# Swaps in a minibinder against a Thauera DUF6455 protein

A tryptophan on the N-terminal helix marked the binding site on the target, a DUF6455 domain-containing protein from Thauera. The rest of the site was mostly helical, mixing hydrophobic side chains with glutamines and arginines.

Target sequence: MNIIKNWAERTQRRMTMMQRMIQRLDVDSSKIICDDNGVTFRAMIGRCRGCEQPEVCSAWLDGKRPESSPLAFCPNAAAFEPYRSH

Starting binder, 80 residues: SRKEMEEILEKFLNKNEKYWNKVYKLAMKSGLSKKAYKKLKKKVKKKLKKMGFSDKFIKKNTASPGKLLLLTIPVDDMDN

All structures and binding outcomes here were computed, and none came from an assay. Each design applied script-chosen swaps to the current lead, the best binder up to that point.

## Design 1: E4F

E4, on binder helix 1, lay against target M1. The swap to phenylalanine was predicted to reduce affinity. The variant could not be placed reliably on the target, so no contacts were available to explain the loss.

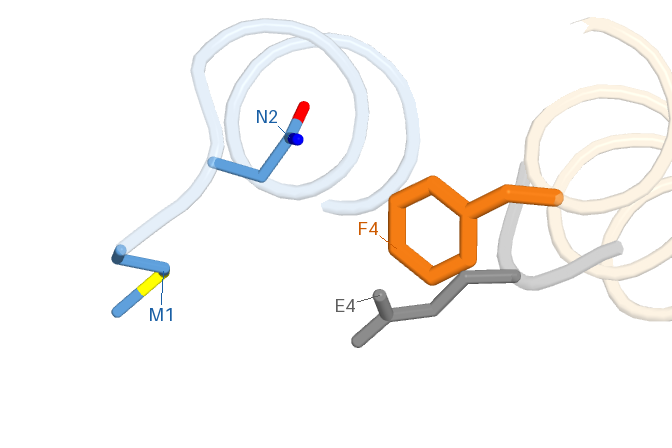
E4F near target M1 and N2, with the old side chain gray, the new one orange and target residues blue. Only one of the repeated predictions is pictured each time, with dashes for its possible hydrogen bonds; the discussion ignores those that don't recur across predictions.

## Design 2: Y19H + W20E

Further along helix 1, Y19 touched target Q19 and hydrogen-bonded to S29, while W20 rested on target M15, I33 and F41. Carrying both swaps, the binder formed a weaker predicted interaction than the current lead. Its position became uncertain. A carboxylate probably suited that hydrophobic patch poorly, though the histidine may also have contributed.

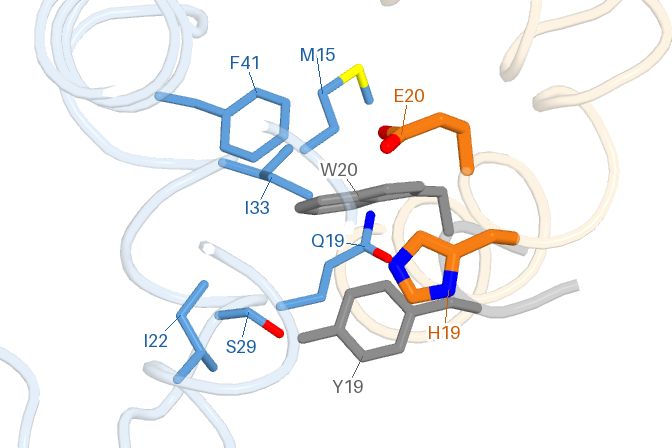
Y19H + W20E with target M15, Q19, S29, I33 and F41.

## Design 3: I8L + L9N

Helix 1 residues I8 and L9 met target K5 and W7, respectively. The double variant was expected to bind less avidly than the current lead. No dependable complex emerged. A polar amide beside the tryptophan was a plausible cause, but neither swap was isolated.

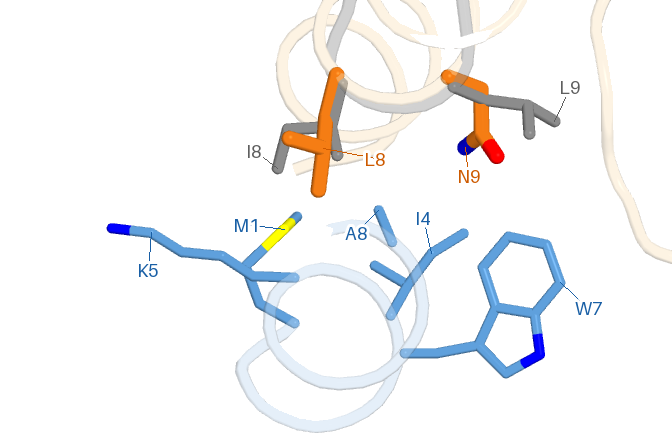
I8L + L9N laid onto the earlier pose, near target I4, K5, W7 and A8.

## Design 4: L68A

L68, on helix 4, had no lasting contact with the target. In the modelled complex, alanine was a strongly affinity-enhancing change, and this design became the current lead.

A68 made no steady contact either, but the binder shifted. Its F12 gained target W7 and A8, and its Y19 traded packing against target Q19 for F41. Binder V23 left target S29, and D77 lost its hydrogen bond to target W7. Removing bulk may have let the helices settle into a better fit.

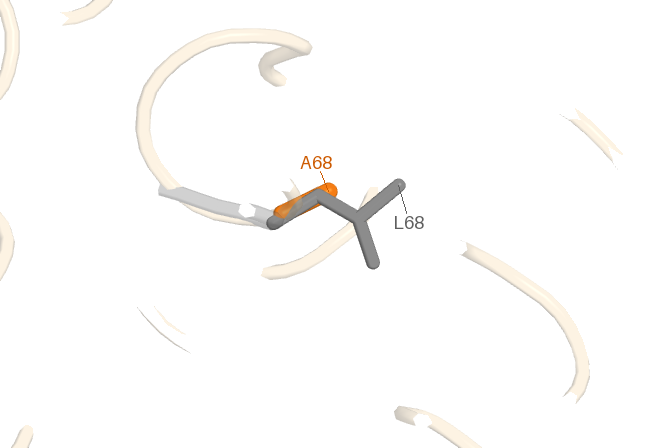
L68A, with the old binder laid onto the new pose and no target residue near enough to draw.

## Design 5: M5P + I73L

M5, early in helix 1, touched target I4, and I73 on helix 4 touched target I45. With both swaps, the computed interaction was stronger than that of the current lead, and both were carried forward.

P5 still met target I4, and L73 reached target R42 as well as I45, although binder L32 lost a backbone hydrogen bond to target N37. Leucine may have fitted the arginine's aliphatic stem, and proline is often tolerated near a helix's start, but the credit could not be divided.

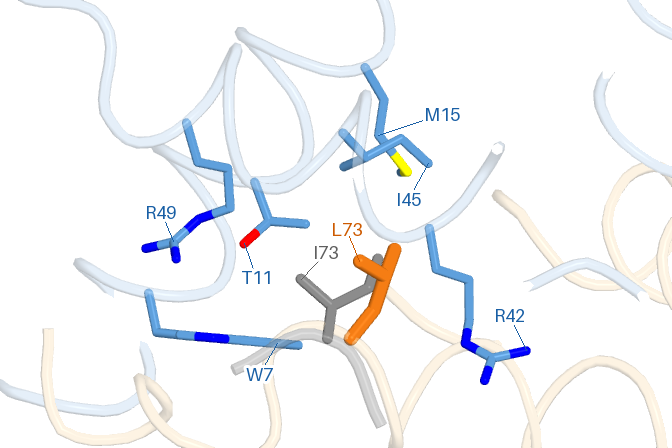
I73L among target W7, M15, R42, I45 and R49.

## Design 6: L9E

Binder L9 leaned on target W7. The glutamate variant was predicted to bind far less avidly than the current lead. It found no well-defined placement, perhaps because burying a charge against the indole ring was costly.

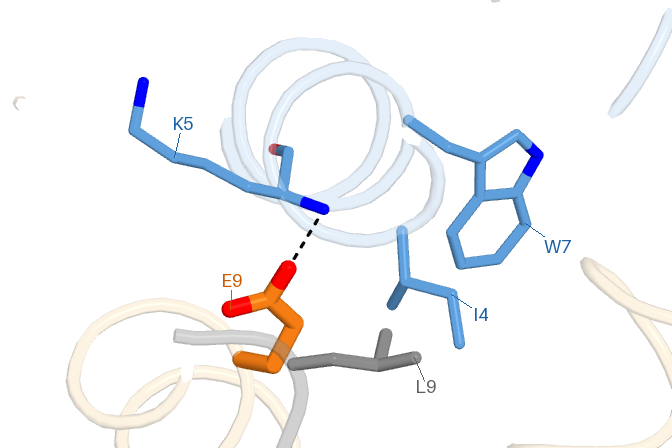
L9E beside target I4, K5 and W7.

## Design 7: L9A + L73I

Binder L9 contacted target W7, while L73 spanned target R42 and I45. Together, the swaps were modelled as affinity-reducing.

A9 only grazed target I4 and A8, whereas I73 kept both partners. Binder M51 and L71 gained target W7, but M78 lost it, and W20 lost target M15. The result fitted a preference for a sizeable hydrophobe at position 9, though restoring isoleucine at 73 could also have mattered.

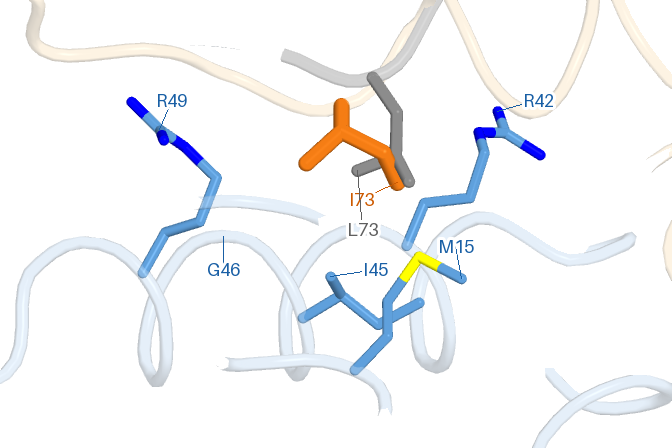
L73I with target M15, R42, I45 and R49.

## Design 8: G31A

G31, in a binder loop, hydrogen-bonded through its backbone to target N37. Carrying alanine, the binder formed a much weaker predicted interaction than the current lead.

A31 held no steady contact. Binder S30 lost its packing and hydrogen bond with target C34, and Y19 lost target F41. The loop probably needed a backbone shape that glycine adopts more easily than other residues.

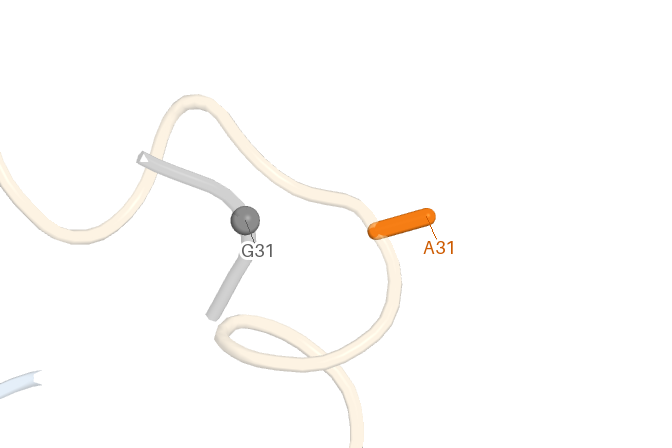
G31A, with the old binder overlaid on the new pose and no target residue within drawing range.

## Design 9: Y19L

Binder Y19 sat against target F41. The leucine variant was expected to bind far less avidly than the current lead. L19 had no stable partner, although binder L32 regained its backbone hydrogen bond to target N37. Leucine apparently lacked the reach and flat face of the ring.

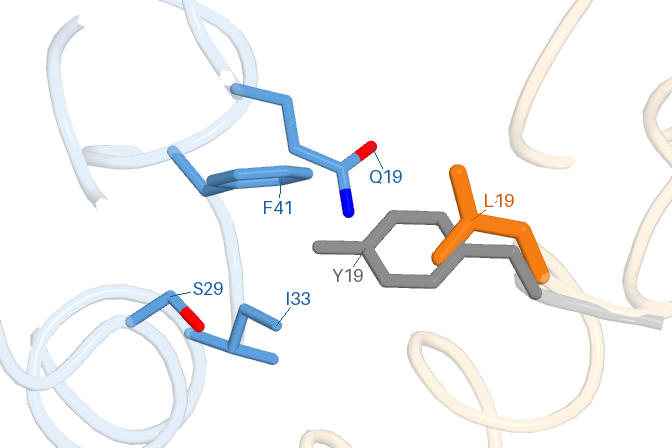
Y19L near target Q19, S29, I33 and F41.

## Design 10: I8Q + F12V

Binder I8 touched target K5, and F12 nestled among target W7, A8, T11, Q12 and M15. The pair of swaps sharply reduced computed affinity. No trustworthy arrangement remained. Valine probably could not fill the ring's space, but glutamine's share of the loss was unknown.

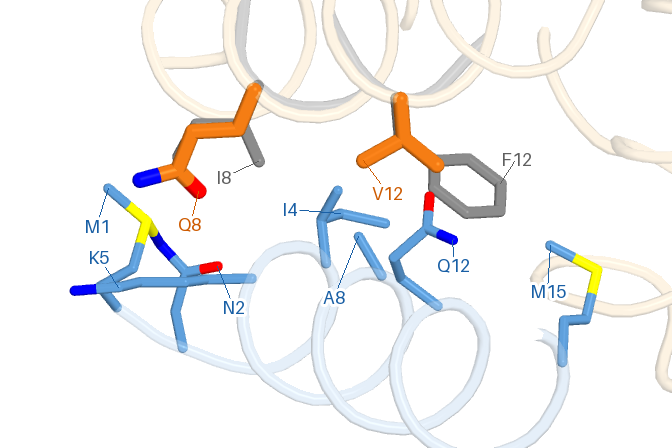
I8Q + F12V laid onto the earlier pose, with target K5, A8, Q12 and M15.

## Design 11: Y19R

Arginine replaced the binder tyrosine that contacted target F41. The modelled interaction was far weaker than that of the current lead. The binding geometry was left unresolved. Taken with Y19L, this suggested that neither length nor hydrophobicity alone could replace the tyrosine ring.

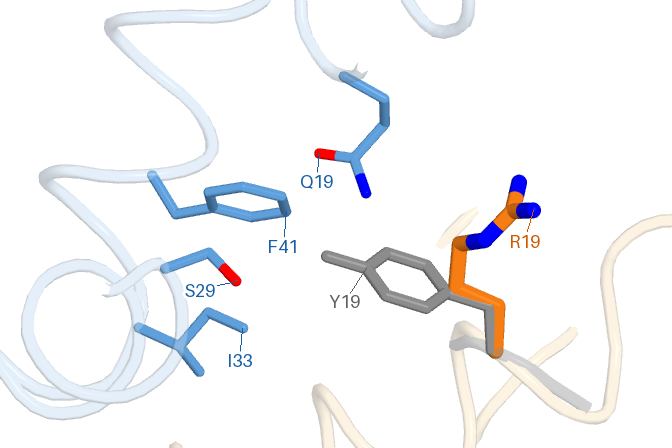
Y19R laid onto the earlier pose, near target Q19, S29, I33 and F41.

## Design 12: F12G

This swap removed the binder ring that lay along target W7, A8, T11, Q12 and M15. The variant was predicted to bind much less avidly than the current lead.

G12 merely brushed target Q12 and M15, and the binder moved. Its R2 reached target I4 and its E4 formed a salt bridge with target K5, but K15 and N16 lost target Q12, and Y19 lost target F41. The ring seemed to anchor helix 1, which glycine may also have destabilized.

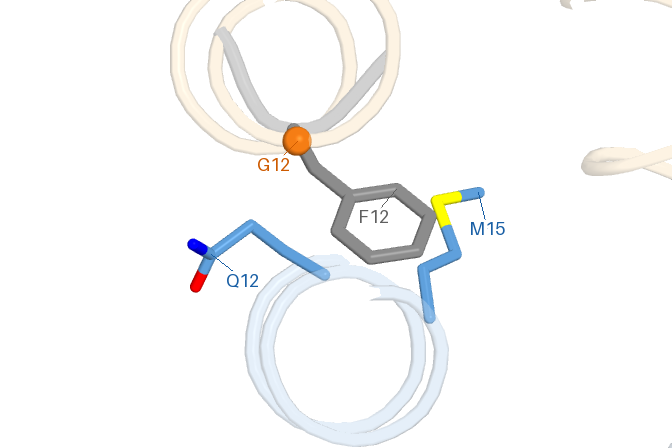
F12G by target Q12 and M15, with the old binder laid onto the new pose.

## Design 13: I8V

Binder I8 rested on target K5. Valine was computed to be an affinity-neutral change, and the current lead kept isoleucine. V8 made the same contact, suggesting that isoleucine's extra carbon added little.

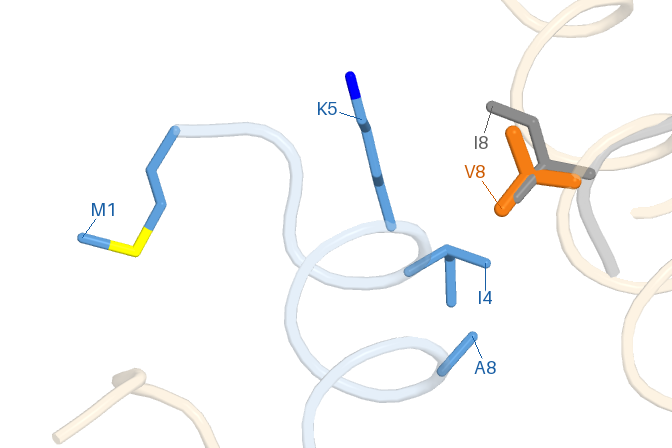
I8V with target M1, I4, K5 and A8.

## Design 14: G31H + F53W

Both binder residues lay in loops, with the G31 backbone bonded to target N37 and F53 touching target I4. Carrying these swaps, the binder had a far weaker predicted interaction than the current lead.

W53 kept target I4, but H31 only skimmed target C34. Binder S30 lost its hydrogen bond to the target C34 backbone, and L32 left target N37. The resemblance to G31A pointed to the missing glycine, without clearing W53.

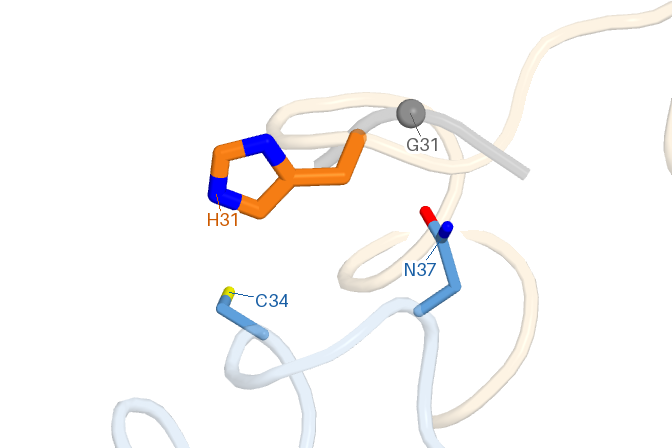
G31H beside target C34 and N37.

## Design 15: P74L

P74, on helix 4, made only glancing contact with target W7 and R49. The leucine variant was expected to bind more avidly than the current lead, and replaced it.

L74 packed against target I4 and W7. Binder L73 and D77 also closed onto that tryptophan, while L9 lost it. Leucine probably covered this hydrophobic surface better, and removing proline may have relaxed the helix.

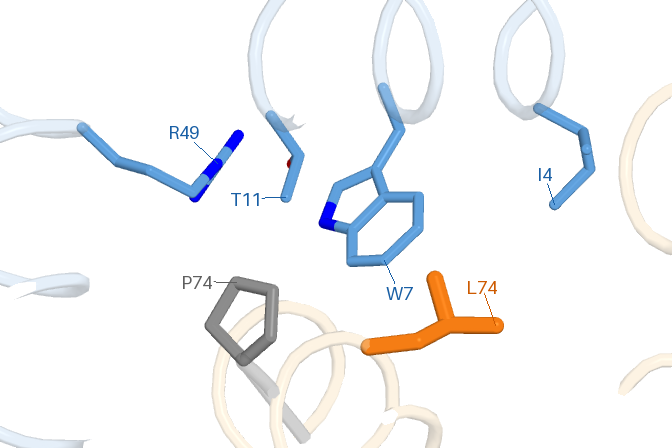
P74L among target I4, W7, T11 and R49.

## Design 16: L74F

Binder L74 lay across target I4 and W7. Phenylalanine there was predicted to be affinity-reducing.

F74 kept both partners, and binder I8 gained target I4. However, binder L70 lost target M15, T72 lost its hydrogen bond to target R42, and L73 lost target W7. The larger ring may have pushed helix 4 out of place.

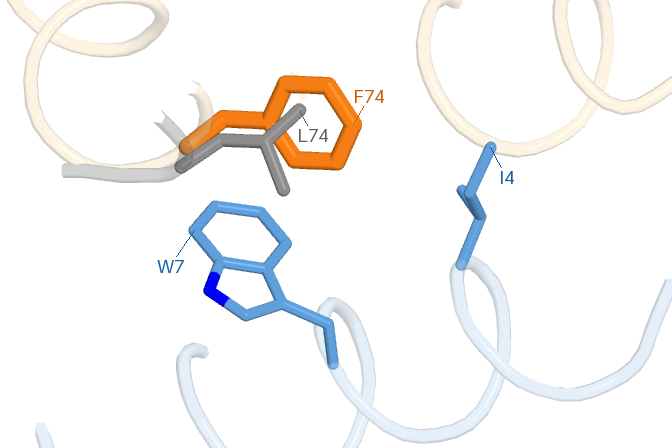
L74F against target I4 and W7.

## The resulting binder: M5P + L68A + I73L + P74L

Design 15 was the best overall, with a confidently modelled interface and far stronger predicted binding than the start.

Final sequence: SRKEPEEILEKFLNKNEKYWNKVYKLAMKSGLSKKAYKKLKKKVKKKLKKMGFSDKFIKKNTASPGKALLLTLLVDDMDN

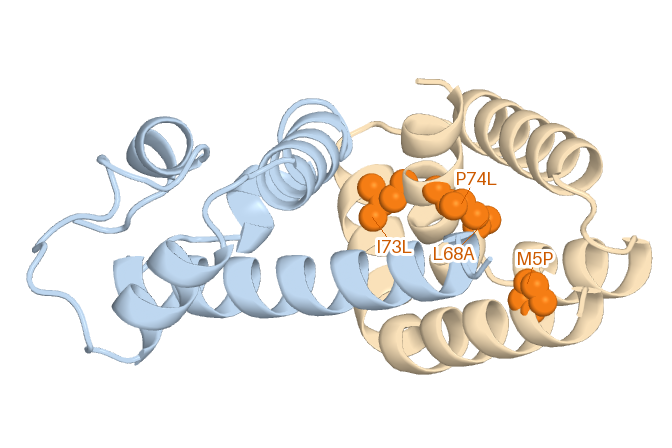
The final complex, with the target pale blue, the binder pale orange and the side chains from M5P + L68A + I73L + P74L as orange spheres.

## What this target wanted from a binder

On helix 1, the predictions favored aromatic side chains: F12 against the target helix from W7 to M15, and Y19 on target F41 with a hydrogen bond to Q19. Binder W20 covered target M15, F41, R42 and I45, though it was never swapped alone. Position 8 accepted isoleucine or valine.

On helix 4, they favored small alanine at 68 and leucine, over proline or phenylalanine, at 74, facing target I4 and W7. Binder L73, favored jointly with P5, bridged target W7, R42 and I45. Polar contacts accompanied this packing, with binder N16 bonded to target Q12, T72 to target R42, and D77 to target W7 and R49.

The predictions argued against shrinking F12, giving up the Y19 ring, placing phenylalanine at binder position 4, or replacing G31 in the loop near target C34 and N37. Charge at binder position 9 was also disfavored, as were paired swaps that made it polar or small, although all were tried before L9 lost its contact with target W7.